Designing a minibinder against ribosomal protein mL38

This site on mL38, a protein of the mitochondrial ribosome's large subunit, poses a mixed chemical problem. Its strands offer backbone groups that need hydrogen-bond partners, beside nonpolar side chains bordered by charged residues. A binder must cover the nonpolar surface without stranding polar groups. All structures and effects described here are computed, and none has been measured.

Target sequence: MALPGMTAAQAPEVTYEADKGSIWTLLLTNLDGHLLEPDAEYIHWLVTNIPGNRVAEGQETCPYLPPFPARGSGFHRFAFLLFKQDKLIDFSGDTRPSPCYQLAQRTFHTFDFYKKHQEAMTPAGLAFFQCRWDDSVTHIFHRLLDMREPVFEFVRPPPYHPKQKRFPHRQPLRYLDRYRDSHEPTYGIY

The 64-residue starting binder, our initial lead: MLIKKVTIVQVSEEDAAQFFEVLYKVKNNPDIDVIQETDGDFQIFHLRRKGSDEILSTLEFKAN

The two are predicted to dock like this:
């Protein structure tokens, strides 16, 4: 069932200068956010064979998905990449379903993508931005991706503690260390 | 997250190698922020370590 007419986040208006008759590829990717593969990206938008600067008339090879930086994962770096094509290219190997709401389908490697098509297109532009979690991300995970929202706990640096005694208590802290005898040495911080 | 407008920083053919140098450095160094600024006809990308004033690289592209 399609999501008709709802106020889903719309793709941004993208501006660049283009000669008449020129052909372009526009890519939006998240460099930091892949939940499973540290070297992989999530592709958020891919529009190919764009006539001039009319992005809406291009082939939407990967449909737009708004940023979804997981809560507690910090700022994610997003890149818009613009390529100028020498000719029309067959992007059937890069096509994602429409709609594309399974994260595995958005696994992407920008360098492999360019390497595959490098004979027929040239890098022509960049824009970077960063974003972090906000309330809209929860809706994306629940409503669009239909999955539990990942939440990352903040890993604190080790606390500085004053000098510790070998046996700071005469009896073991039974609640915190129920598997230790009262005479067993406590190494490090109690 | 709502992104409304983006203006692409365009790169000349002679600067195409710098395009991938920027992307490669950013991708392989998660502790690096990208700061964009405009200086006349140039778009400037500063690669900076997060939480620091230390600039690690600066790359300039002529705006078309």
């Amino acid at each position: 069932m399609a999501l008709p007419g709802m106020t889903a986040a719309q793709a941004p208006e993208v501006t660049y200068e283009a000669d008449k008759g020129s052909i372009w590829t526009l890519l939006l990717t998240n460099l930091d956010g892949h939940l499973l593969e540290p070297d992989a990206e999530y592709i958020h938008w891919l529009v190919t064979n764009i006539p001039g600067n009319r992005v809406a008339e291009g082939q939407e090879t990967c449909p737009y998905l708004p940023p979804f930086p997981a809560r507690g994962s910090g700022f994610h770096r997003f890149a818009f990449l613009l390529f100028k094509q020498d000719k029309l290219i067959d992007f059937s190997g890069d096509t994602r379903p429409s709609p594309c709401y399974q994260l595995a389908q958005r696994t992407f490697h920008t360098f492999d993508f360019y390497k595959k098509h490098q004979e027929a297109m040239t890098p022509a532009g960049l824009a970077f931005f960063q974003c972090r979690w906000d309330d809209s991300v929860t809706h994306i995970f629940h409503r669009l991706l239909d999955m539990r929202e990942p939440v990352f706990e903040f890993v604190r640096p080790p606390p500085y503690h004053p000098k510790q005694k070998r046996f700071p208590h005469r009896q073991p802290l039974r609640y915190l260390d129920r598997y230790r005898d009262s005479h067993e040495p406590t190494y490090g911080i109690y | 997250m709502l992104i409304k407008k983006v203006t692409i920083v365009q790169v000349s053919e002679e600067d195409a190698a710098q395009f991938f140098e920027v992307l490669y450095k950013v991708k392989n160094n998660p502790d690096i922020d990208v700061i964009q600024e405009t200086d006349g006809d140039f778009q400037i990308f500063h690669l900076r370590r997060k939480g620091s004033d230390e600039i690690l690289s600066t790359l300039e592209f002529k705006a078309n």

Each design modifies the current lead and is compared with it. Substitutions are always in the binder, and the residues they contact are the target's.

1. Q10R changes a loop residue lying against target Y16 and E17, D33N removes a strand charge hydrogen-bonded to Q130, and K50R changes a loop residue grazing F75. Predicted stability is about the same, so the lead stays. The new arginine at 10 reaches target W24, but both arginines sit near like charges, target K84 and R77, which may offset any gain.

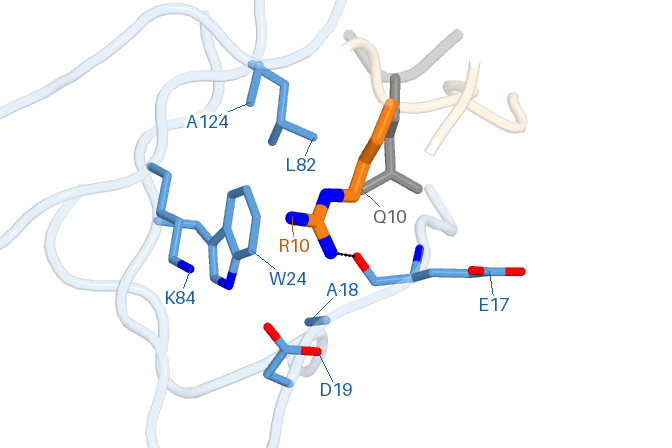
Q10R near target E17, W24 and K84, with the old side chain gray, the new one orange and target residues blue. Dashes in these pictures mark polar contacts in a single prediction; the text goes by what most predictions agree on, which may be fewer bonds.

2. V9I alters a loop residue backbone-bonded to target L126, V26E a helix residue against R77 and F128, and D33A the partner of Q130. The set is predicted to destabilize the complex and is dropped. The pose shifts, and binder positions 26 and 33 lose steady contact. Glutamate is plausibly a poor neighbor for the F128 ring, even with R77 nearby.

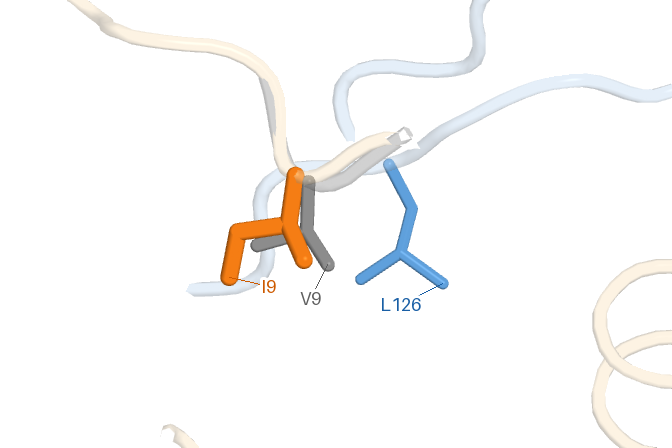
V9I beside target L126.

3. I8Y replaces a strand residue nestled among target V14, F80 and L82, while F20D and Y24M replace helix aromatics on F111. A large destabilization is predicted, and the design is discarded. No reliable pose emerges, so explanations are tentative: tyrosine may crowd its pocket, and aspartate brings charge to a nonpolar patch.

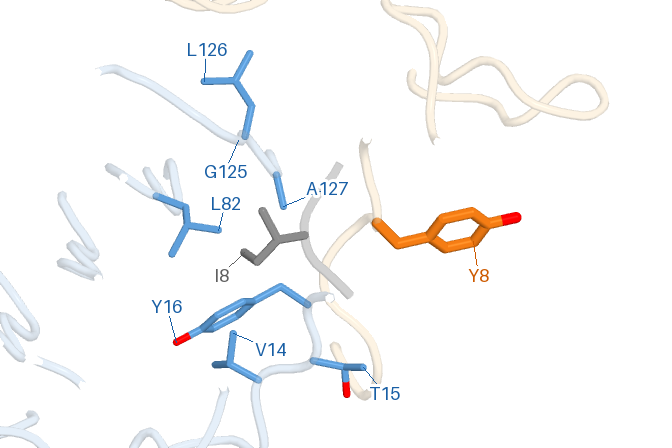
I8Y laid onto the earlier design's pose, near target V14, Y16 and L82.

4. M1Q changes the terminal residue on target P67 and C131, and V26L enlarges the helix residue against R77 and F128. Together they are predicted to stabilize the complex, giving a new lead. Glutamine hydrogen-bonds to the target R132 backbone, while leucine keeps F128 and reaches L31. Either the added bond or the longer nonpolar reach could be responsible.

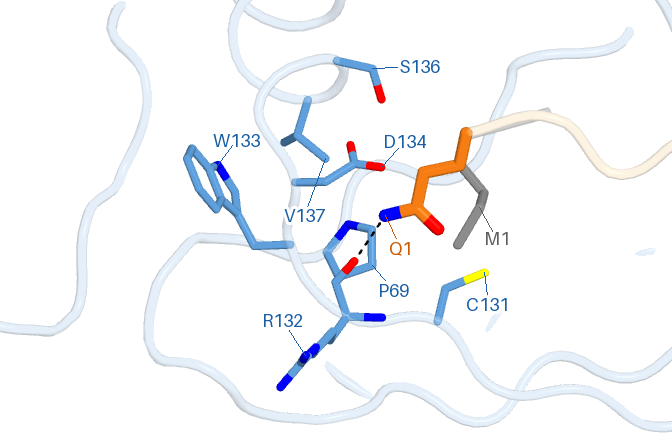
M1Q near target C131, R132, D134 and S136.

5. Q10I stands alone, replacing the glutamine that lies on target Y16 and hydrogen-bonds to the E17 backbone. It is predicted to stabilize the complex and is carried forward. Isoleucine gives up that bond but adds packing against target W24 and L82. Covering this nonpolar patch appears to be worth more, and arginine reached W24 only at the price of a nearby like charge.

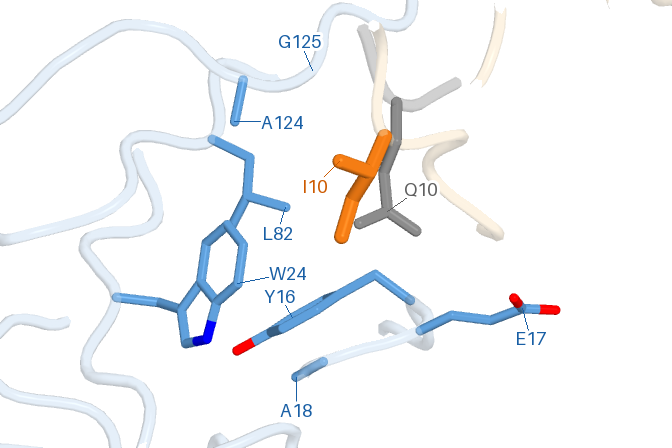
Q10I among target Y16, E17, W24 and L82.

6. V6F enlarges a strand residue that pairs with target E13 and T15 and touches F80; L23E charges a helix residue on L81, F111 and F128. The pair is predicted to destabilize the complex severely and is set aside. Phenylalanine keeps the strand pairing and adds target P12 and F129, but the pose shifts. Glutamate loses leucine's hydrophobic partners and sits near target E41, making it the likelier cause.

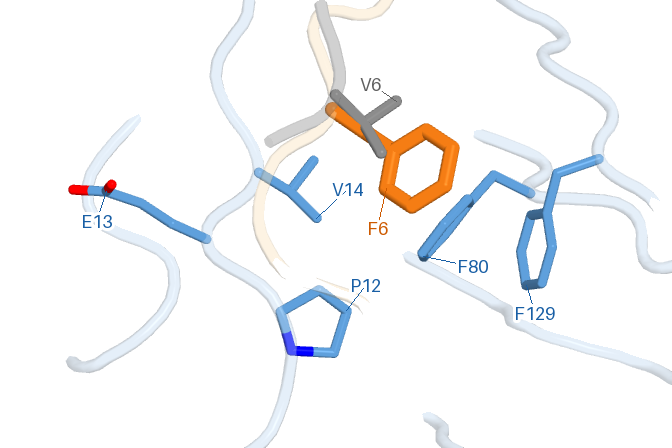
V6F near target P12, F80 and F129, with the old binder laid onto the new pose.

7. Q1M removes the side chain bonded to the target R132 backbone, and Q36T shortens a strand residue bonded to the backbone of L126 and F128. The prediction is a less stable complex, so the lead holds. Methionine still touches target C131, whereas threonine only brushes F128. Both positions lose side-chain hydrogen bonds, and either could matter.

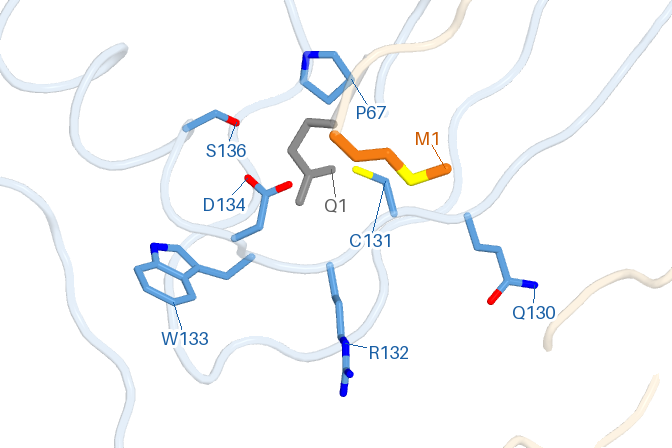
Q1M beside target C131, R132 and S136.

8. K4E reverses the charge of a loop residue backbone-paired with target E13, and V22L enlarges a helix residue on L126 and F128. These are predicted to stabilize the complex, and both enter the lead. The pairing persists, and leucine retains only target F128. The contacts do not explain the gain.

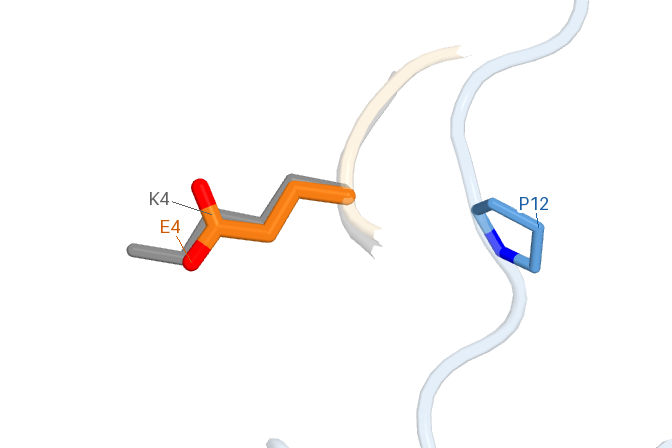
K4E beside target P12.

9. Q1E charges the terminus backbone-bonded to target D134, while L26Y and V34D change helix and strand residues on F128. Predicted stability falls sharply, and none is kept. Tyrosine maintains its contacts and adds packing on target R77, but aspartate disengages and glutamate only skims D134. Acids beside an aromatic ring and another acid are the probable liabilities.

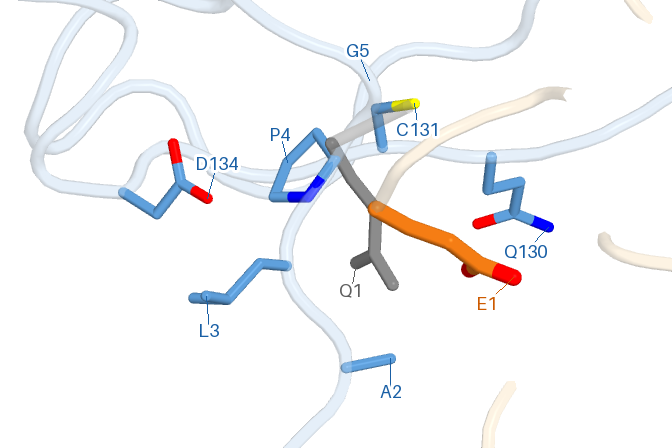
Q1E near target C131 and D134.

10. K27A truncates a helix lysine that lies on target F111, bonds to the D39 backbone and forms a salt bridge with E41. It comes with D33N, whose aspartate now only grazes Q130. The design is predicted to destabilize the complex strongly and is abandoned. Asparagine bonds to target Q130, but alanine makes no lasting contact. Since D33N was tolerated in design 1, losing the lysine is the likelier cause.

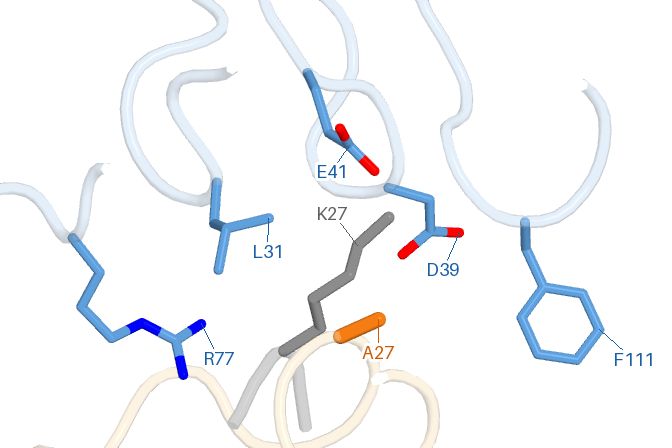
K27A near target D39, E41 and F111.

11. Q36S alone shortens the glutamine that rests on target A127 and F128 and bonds to the latter's backbone. The complex is predicted to be about as stable as before, and the lead is unchanged. Serine hardly reaches target F128, so these contacts seem dispensable. That points tentatively to Q1M in design 7.

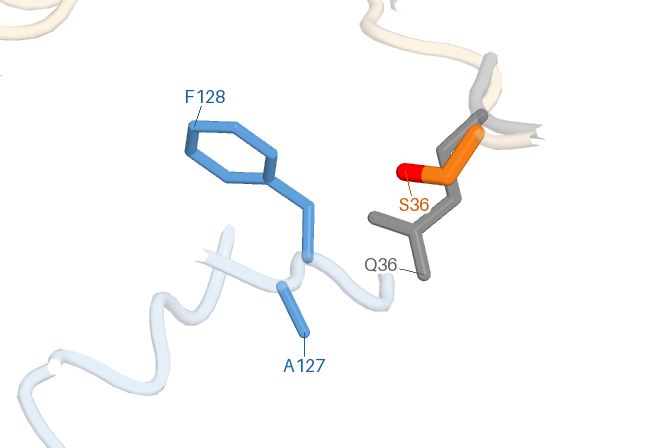
Q36S beside target A127 and F128.

12. F19M replaces a helix aromatic on target A124, G125 and L126, D33N again alters the residue grazing Q130, and V34A trims its neighbor on F128. The combination is predicted to stabilize the complex and becomes the lead. Methionine keeps target G125 and L126, while the asparagine side chain and alanine backbone both bond to Q130. A smaller residue at 34 may let the strand settle closer, though no substitution is isolated. Binder K27 loses its salt bridge, suggesting that its value lies elsewhere.

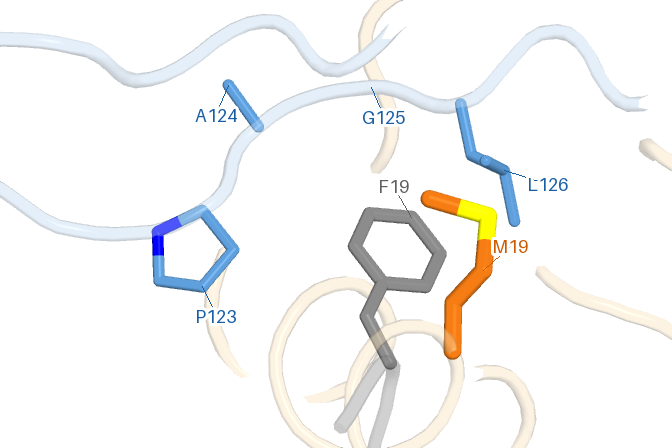
F19M along target A124, G125 and L126.

13. Q1R replaces the glutamine on target P67 and R132, L26I reshapes the residue on F128, and P30D changes a loop proline grazing R77. A much less stable complex is predicted, so the lead stands. Isoleucine keeps its partners, but arginine loses target P67 and R132, and aspartate finds no steady partner. The binder A34 bond to target Q130 also disappears; these losses may add up.

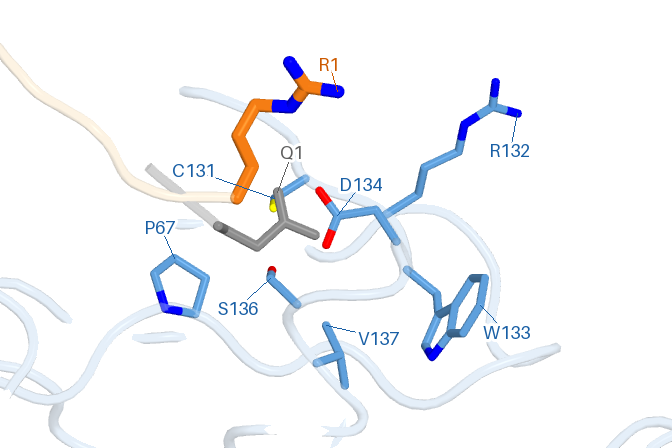
Q1R near target P67, R132 and S136.

14. F20P alone replaces the helix aromatic spanning target L81, F83, T110, F111, Y114 and P123. This is predicted to destabilize the complex and is not retained. Proline keeps only target Y114 and P123. It uncovers much of the patch and, lacking a backbone NH, may also strain the helix.

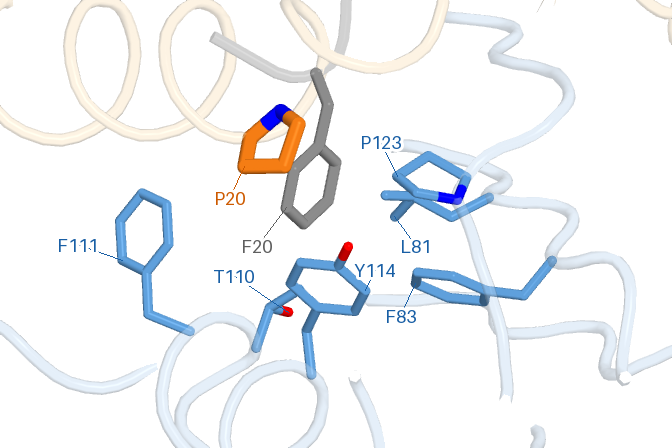
F20P facing target L81, F83, F111, Y114 and P123.

15. Q1M, E4K and M19F restore starting residues at positions touching target R132, E13 and L126, respectively. The reversions are predicted to destabilize the complex greatly and are rejected. Phenylalanine adds target P123 and A124, and lysine keeps the backbone pairing, yet the R132 bond and the binder A34 bond to Q130 vanish. Broader packing at 19 apparently cannot compensate.

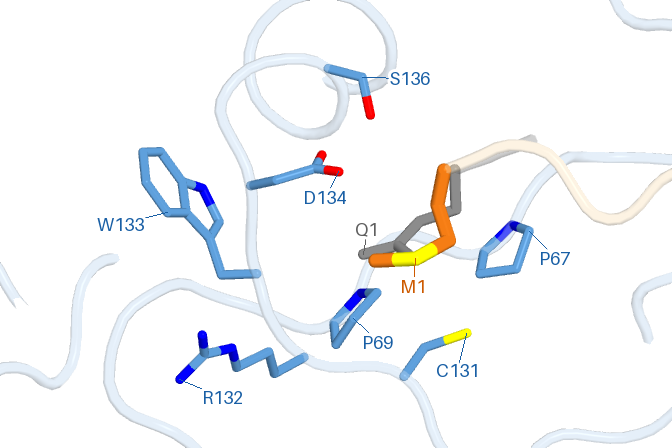
Q1M near target P67, C131 and R132.

16. E4R changes the residue paired with target E13, A16P a helix residue brushing P123 and A124, and A34R the small residue against F128 and Q130. The predicted result is a major destabilization, leaving the lead in place. No trustworthy pose is found; proline may disrupt the helix, or arginine may not fit at 34.

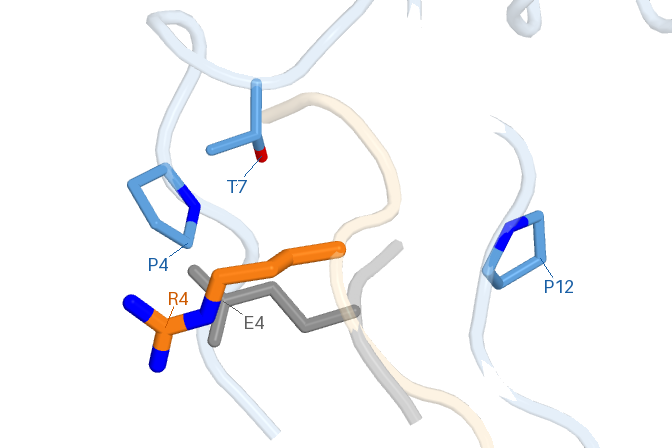
E4R near target P4, T7 and P12.

Design 12 is the best overall, carrying M1Q, K4E, Q10I, F19M, V22L, V26L, D33N and V34A. Its interface is confidently modelled, and its complex is predicted to be far more stable than the starting one.

Final sequence: QLIEKVTIVIVSEEDAAQMFELLYKLKNNPDINAIQETDGDFQIFHLRRKGSDEILSTLEFKAN

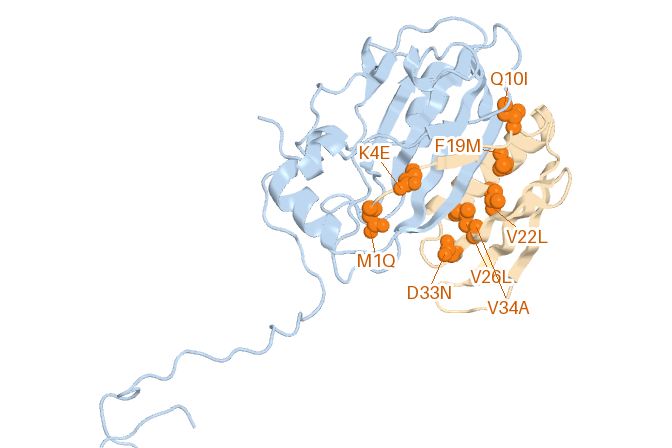
The final complex, with the target pale blue, the binder pale orange and side chains differing from the start as orange spheres.

The predictions favor a binder that pairs its backbone with target E13 and T15 and places aliphatic side chains at 6, 8 and 10, over target F80, L82 and W24. Its helix should offer a large hydrophobe at 20 and leucines at 23 and 26, covering target L81, F111 and F128, with lysine at 27 reaching the D39 backbone. Single substitutions support binder I10 and F20 most directly and suggest that Q36 is dispensable. Grouped substitutions favor glutamine at 1 for target R132, asparagine at 33 and alanine at 34 for Q130, and, less clearly, glutamate at 4 and methionine at 19. The predictions argue against acids at binder positions 20, 23, 26 and 34, charge at position 1, and proline within the helix.